# Tuning an antibody against an addiction module antidote protein

The target was an addiction module antidote protein: MKNKIRCLRKSEDFNISQEDLAKELGVHRDTITRVENGRNPSGELMLKISHYFNKDAREIFYCE

The starting antibody Fv, numbered sequentially along each chain, was: VH: EVKLQQSGAELARPGTSVKLSCKASGYTFTDYYMQWIKQRPGQGLEWIGAVHPEDGETRFSQKFKGKATLTADKSSSTAYMQLSSLSSEDSAVYFCARLTVRTTPRGFPALEYWGQGTSVTVSA VL: DIVMTQSQKFMSTSIGDRVSITCKASQNIGIRLAWYQQKPGQSPKLLIYSASNRHTGVPDRFIGSESGTDFTLTISNMQSEDLADYFCQQSYGYTLAFGAGTKLELK

Co-folded model of the target and the binder:
Amino acid sequence: MKNKIRCLRKSEDFNISQEDLAKELGVHRDTITRVENGRNPSGELMLKISHYFNKDAREIFYCE
Amino acid sequence: EVKLQQSGAELARPGTSVKLSCKASGYTFTDYYMQWIKQRPGQGLEWIGAVHPEDGETRFSQKFKGKATLTADKSSSTAYMQLSSLSSEDSAVYFCARLTVRTTPRGFPALEYWGQGTSVTVSA
Amino acid sequence: DIVMTQSQKFMSTSIGDRVSITCKASQNIGIRLAWYQQKPGQSPKLLIYSASNRHTGVPDRFIGSESGTDFTLTISNMQSEDLADYFCQQSYGYTLAFGAGTKLELK
Repeated sequence: MKNKIRCLRKSEDFNISQEDLAKELGVHRDTITRVENGRNPSGELMLKISHYFNKDAREIFYCE
Repeated sequence: EVKLQQSGAELARPGTSVKLSCKASGYTFTDYYMQWIKQRPGQGLEWIGAVHPEDGETRFSQKFKGKATLTADKSSSTAYMQLSSLSSEDSAVYFCARLTVRTTPRGFPALEYWGQGTSVTVSA
Repeated sequence: DIVMTQSQKFMSTSIGDRVSITCKASQNIGIRLAWYQQKPGQSPKLLIYSASNRHTGVPDRFIGSESGTDFTLTISNMQSEDLADYFCQQSYGYTLAFGAGTKLELK
């Protein structure tokens, strides 16, 4: 499963680092790093990410 | 404390190039874009573009594509802007700046951190 | 590209007056609008972000507001230290863009 987290967090709307995002989501920075690098997130984490960026999960996560 | 320290004033001839620097401290240099802004004497502010030090990704105003080259050196925490084919229109003060991070739903990023500016004078 | 228009280049005012500086976006940008103050020989200083939020340390006489694509910076009870150039700036659509600026002067 791939995702657009890196692109979204670096955008002008957010301008946040992996550490910034981890703090906002209440997870360790390594969790964000692993997901950005291709690890599948838990369903709970997927929902937290979707809520934070205010986007449907399918706009952020996708299969190839 | 976030601090952006820019290089000193430049005097240059038309048709030459100049390379300006912006040294960052007080934050993780590789985490955020460095922005570059131009201000001609008595004129407004113009956004030139930005470089992300982690991977060298750049963004540019259409006006400055081909005029400015943006780079960053991770080891020295320094961003650079090279201006090429200088003309009198390039005589200006150039600022580096950094956006804030989004911390709340209403807290969109804005340019809180500014360098002191570098004056470039192009004359024959 | 999004154009930010500050229609007044100069505004004459007096100490103690209420002054309103306007900025119009060429399209909807939501609240992605900041205001900056700049005095001669200095770097710009962030005053307002997200259209209406004061940056830390900015006096409460600086008030940002918006209606659609029209944005206003109001200075209530103008002080001598408020004589400066004022710029709006947007950060929508992958670019940053500034208005041309408004200079406040004593009449």

All structures here were computed, and every verdict on binding is a prediction from a modeled interface, not a measurement.

## VH Y32, VH Y33 and their neighbors

The first design combined VH Y32T and H52D, and one would expect it to bind more weakly than the starting antibody. VH Y32 had rested against the target's N15, I16 and S17 and hydrogen-bonded to its D20, while VH H52 had leaned on target K10. Threonine was probably too short to do the tyrosine's work, though the variant could not be placed reliably enough to check.

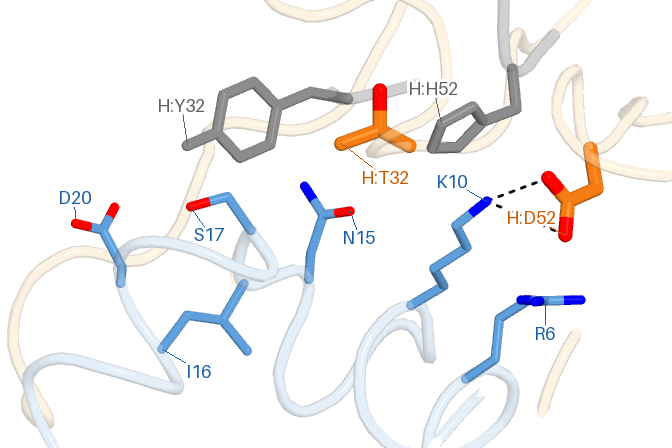
VH Y32T and H52D near target K10, N15 and D20, with old side chains in gray, new ones in orange and target residues in blue. Here and below, any dashes link polar atoms that lie close in one sampled model; only those that persist from model to model count as bonds in the text.

Bearing VH Y33F and T100Q with VL S91T, the antibody was predicted to bind far less strongly than the start. VH Y33 had touched target K10, the VH T100 backbone had hydrogen-bonded to target N15, and VL S91 had only grazed the target. No dependable complex emerged, and those old contacts did not explain so large a loss.

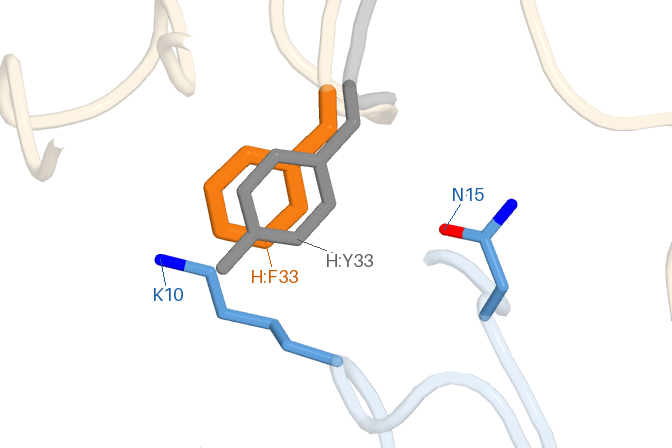
VH Y33F beside target K10 and N15.

Think of the next design, VH Y32R, E57N and L99F, as a large predicted downgrade from the start. It removed the tyrosine that reached target D20 and the charge that paired VH E57 with target K10. It also added bulk where the VH L99 backbone met target N15. Any of these could have hurt, and the new arrangement remained uncertain.

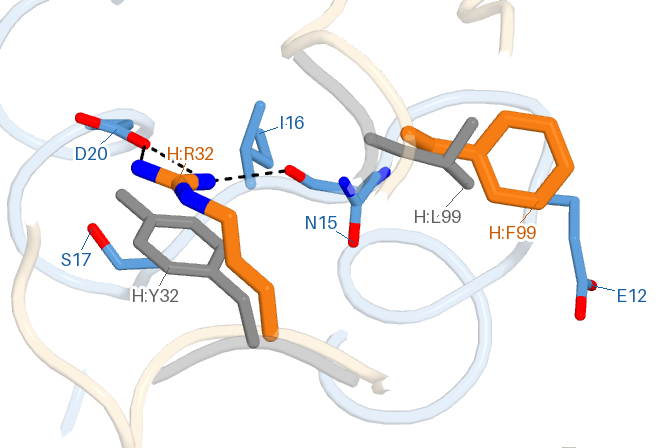
VH Y32R and L99F with target N15, I16, S17 and D20.

Applied to the starting antibody, VH Y33F with T100V was predicted to be highly detrimental to binding. Each mutation removed a hydroxyl, one beside target K10 and the other on a residue whose backbone held target N15. Those hydroxyls may have supported the local structure, but there was no trustworthy model to confirm it.

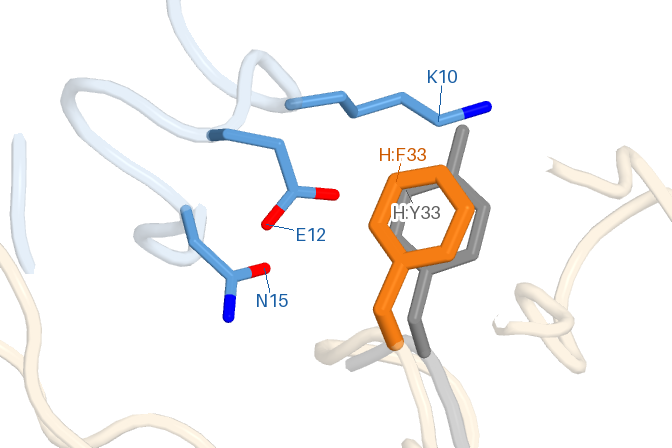
VH Y33F with target K10, E12 and N15.

## CDR-H3 and the target's E12 to N15 loop

The VH R102K and F108Y variant looked, by prediction, like a better binder than the start, and became the best design so far. VH K102 kept arginine's contacts with target D13 and F14, including the bond between its own backbone and that of F14, but lost a hydrogen bond to the D13 backbone. VH Y108 lay against target D13 as phenylalanine had, and VH V101 gained a contact with target I16. These conservative swaps may have let CDR-H3 settle more snugly, though neither could be credited alone.

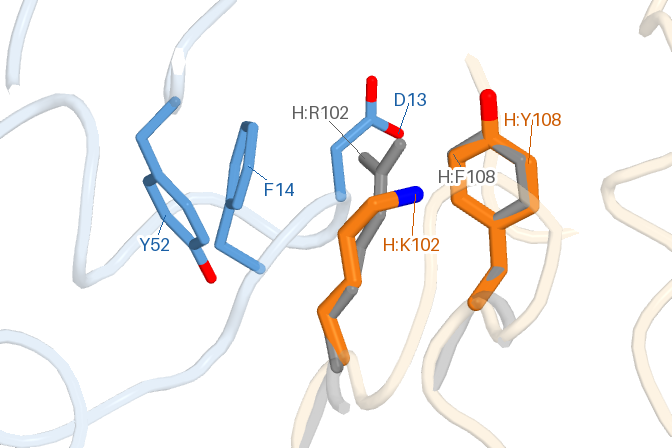
VH R102K and F108Y near target D13, F14 and Y52.

One would expect the next design, which added VH L99N and Y108R with VL Y94R, to bind much more weakly. The original residues had met target N15, D13 and E12, respectively. Arginines might seem natural partners for the two acids, yet no convincing complex formed in the model. Perhaps the extra charges crowded VL R32, which already paired with target D13.

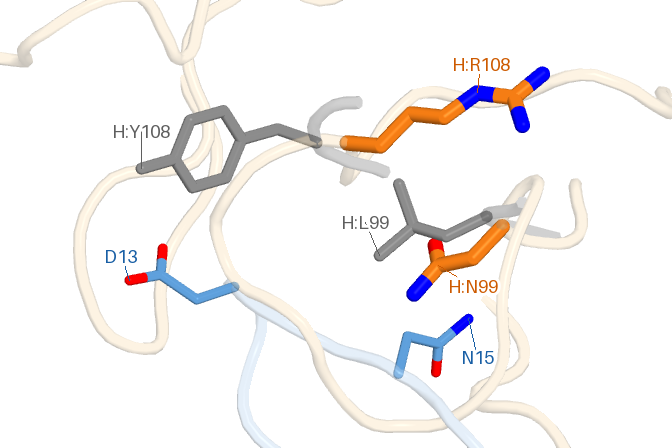
VH Y108R and L99N, overlaid on the earlier pose beside target D13 and N15.

Carrying VH P109Y and VL R32Y instead, the antibody was predicted to bind far less strongly than the best design so far. VH P109 had nestled against target E12 through N15, and VL R32 had formed a salt bridge with target D13. The tyrosines' positions were unresolved, but they plausibly cost both a compact fit and a charge pair.

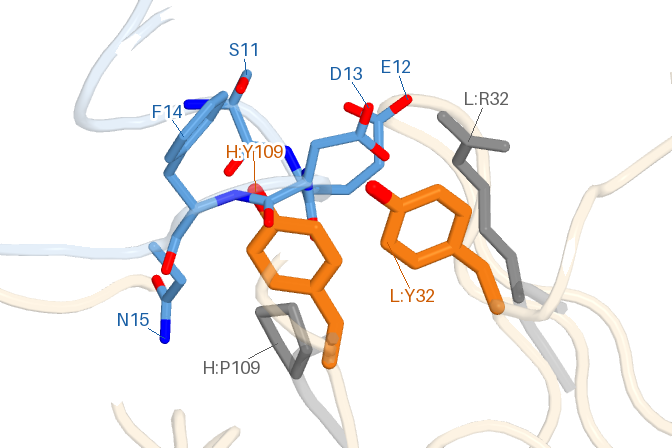
VH P109Y and VL R32Y, overlaid on the earlier pose along target S11 to N15.

## The acidic CDR-H2 patch and nearby loops

Think of VH D55K and L99S with VL Y94G as a steep downgrade in predicted binding. VH D55 had formed salt bridges with target R6 and K10, so lysine there probably turned attraction into repulsion. VH L99 and VL Y94 had made their hydrogen bonds through the backbone, which other residues can in principle do too. Without a reliable structure, the charge reversal remained only the leading suspect.

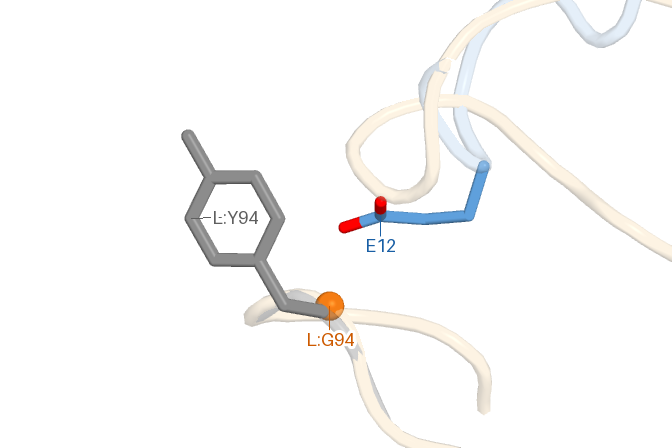
VL Y94G, overlaid on the earlier pose next to target E12.

Applied to the best design so far, VH Y32F, E54P and K102G were predicted to harm binding severely. They removed the hydroxyl that bonded to target D20, the acid that paired with target R6, and the side chain lying against target D13 and F14. Proline and glycine may also have reshaped their loops, though the model offered no clear placement.

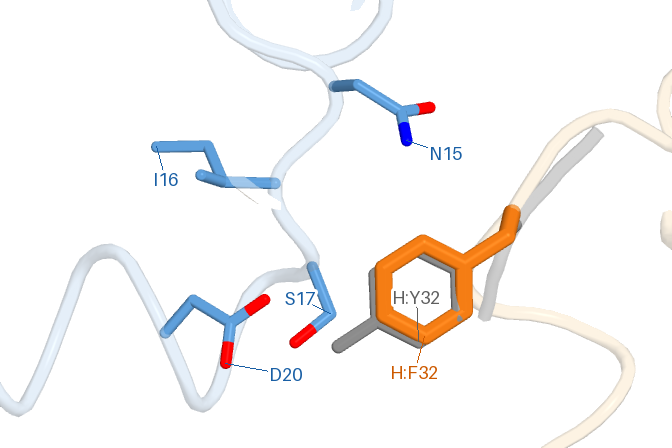
VH Y32F, overlaid on the earlier pose near target N15, I16 and D20.

The VH K102I and T103R variant looked like a much worse binder in the predictions. VH K102 had bonded backbone to backbone with target F14, whereas VH T103 had no lasting contact. A branched isoleucine might have disturbed that pairing, or the arginine might have redirected the loop. The modeled complex was too uncertain to say.

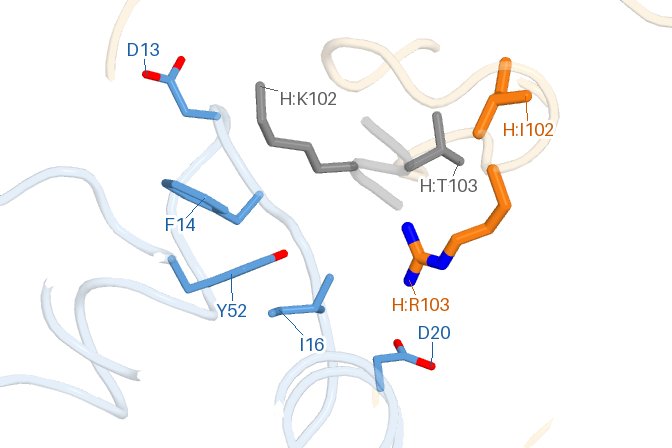
VH K102I and T103R, overlaid on the earlier pose near target D13, F14 and Y52.

## Around target K10, E12 and N15

With VH Y33W and V101P plus VL S91F, one would expect tighter binding than from the best design so far, and all three were carried forward. Where tyrosine had simply touched target K10, VH W33 hydrogen-bonded to that residue's backbone. It also lay against target N15 and bonded to it through its own backbone. VH P101 kept the contact with target I16 but gave up N15, and VL F91 pressed against target E12, which serine had hardly reached.

Elsewhere, VH Y32 packed against target D20, and VH E54 gained a salt bridge with target R9 while approaching the like-charged E36. Target E12 lost its salt bridge with VH R59 and its contact with VH P109. The larger rings plausibly outweighed these costs, but no mutation was tested alone.

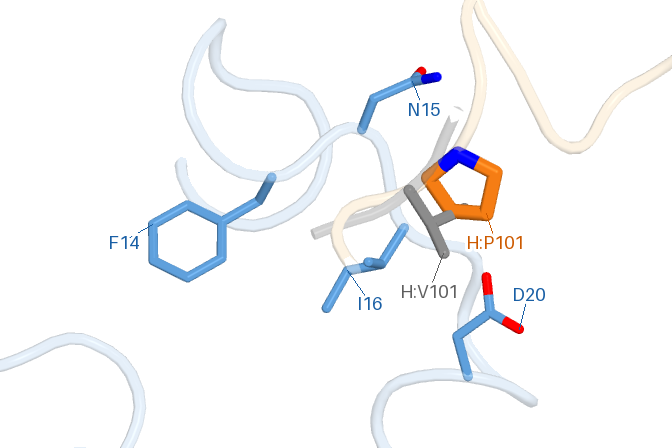
VH V101P among target F14, N15, I16 and D20.

Bearing VH T104G and VL Y94G as well, the antibody was predicted to bind more strongly, making this the best design so far. VL G94 lost the tyrosine's contact with target S11 but kept the backbone hydrogen bond to target E12. VH position 104 made no stable contact before or after, and VH K102 slipped off target D13. The contacts did not explain the gain, though glycine may have relaxed either loop. VL Y94G had also appeared in a losing design, a reminder that a combination's fate need not reflect each member.

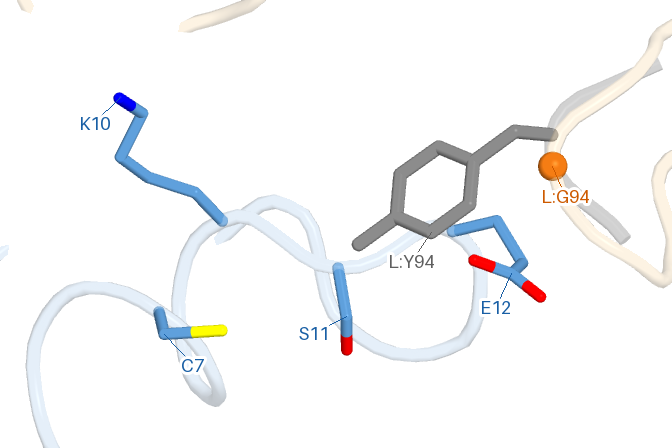
VL Y94G near target K10, S11 and E12.

## Beside target I16 and D20

Think of VH Y32N with L99V as a major downgrade in expected binding. VH V99 preserved both of leucine's interactions with target N15. VH N32, however, only brushed that residue, losing the ring's contacts with target I16 and D20 and the hydrogen bond to D20. VH W33 also lost its backbone bond to target N15. VH K102 and P109 regained contacts with target D13 and E12, respectively, but apparently could not make up for the missing tyrosine.

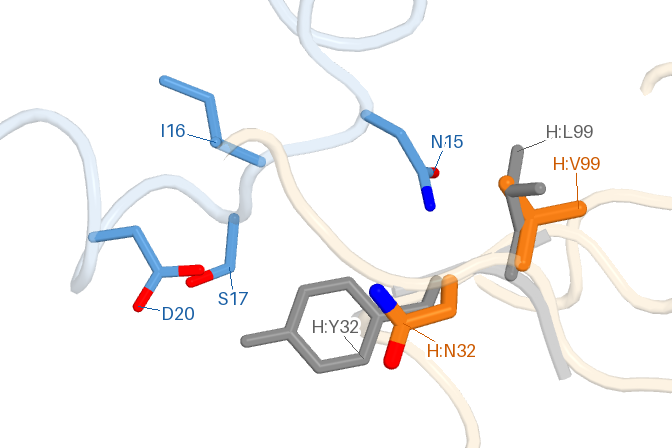
VH Y32N and L99V with target N15, I16, S17 and D20.

Applied together, VH P101F and VL R32H and G94N were predicted to be very damaging to binding. VH P101 had sat against target I16, VL R32 had paired with target D13, and the VL G94 backbone had bonded to target E12. No firm binding geometry emerged, but histidine, shorter and mostly uncharged, was probably a poor substitute for arginine.

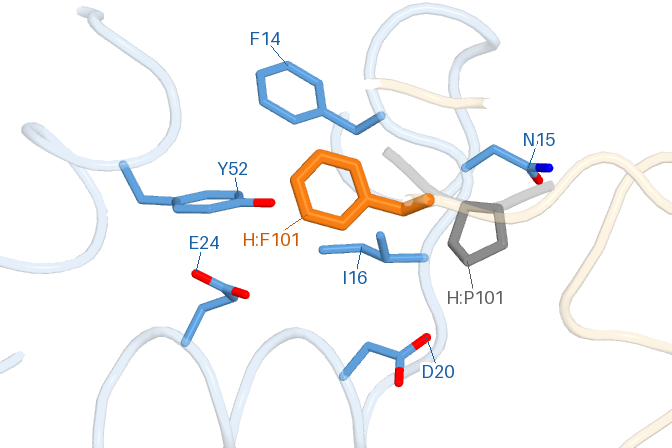
VH P101F near target F14, I16, D20 and Y52.

The VH H52D and P101W variant looked, by prediction, like a far worse binder than the best design so far. Its contacts could not be assigned with confidence, though tryptophan may have been too large for the proline's place beside target I16. Aspartate next to target K10 sounded attractive, yet neither design containing VH H52D improved on its parent.

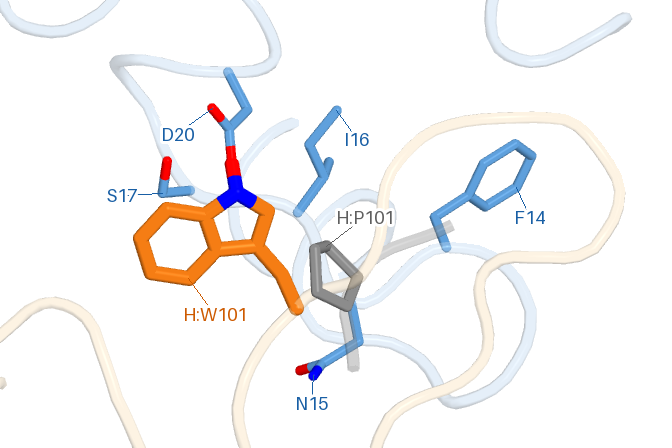
VH P101W near target F14, N15, I16 and D20.

## What this target wants

The best design overall carried VH Y33W, V101P, R102K, T104G and F108Y with VL S91F and Y94G, and was predicted to bind far better than the start.

Its sequence was: VH: EVKLQQSGAELARPGTSVKLSCKASGYTFTDYWMQWIKQRPGQGLEWIGAVHPEDGETRFSQKFKGKATLTADKSSSTAYMQLSSLSSEDSAVYFCARLTPKTGPRGYPALEYWGQGTSVTVSA VL: DIVMTQSQKFMSTSIGDRVSITCKASQNIGIRLAWYQQKPGQSPKLLIYSASNRHTGVPDRFIGSESGTDFTLTISNMQSEDLADYFCQQFYGGTLAFGAGTKLELK

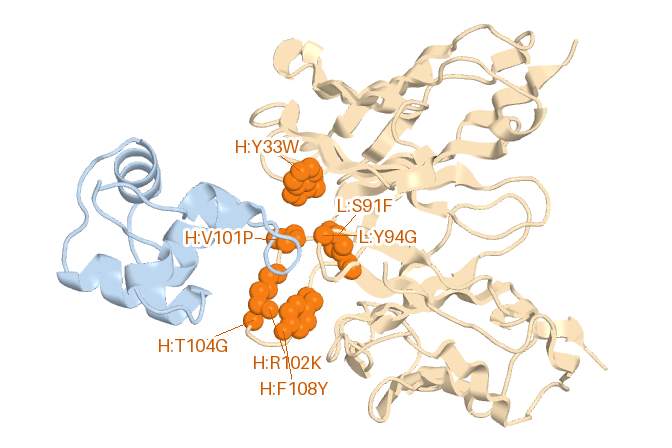
The final complex, with the target in pale blue, the antibody in pale orange and the side chains that differ from the start as orange spheres.

The predictions favored a binder that gripped the target's E12 to S17 loop with backbone hydrogen bonds: VH W33, L99 and T100 to target N15, VH K102 to target F14, and VL G93 and G94 to target E12. Around these, they favored tyrosine at VH 32 to reach target D20, aromatic rings at VH 33, VH 108 and VL 91, compact prolines at VH 101 and 109, and a long, basic side chain at VH 102. They also favored matched charges, with acids at VH 54, 55 and 57 facing target R6, R9 and K10, and arginine at VL 32 facing target D13.

They disfavored designs that replaced VH Y32, removed or reversed those paired charges, or put large rings at VH 101 or 109. Because every design changed several residues, each of these single-position preferences remains an inference.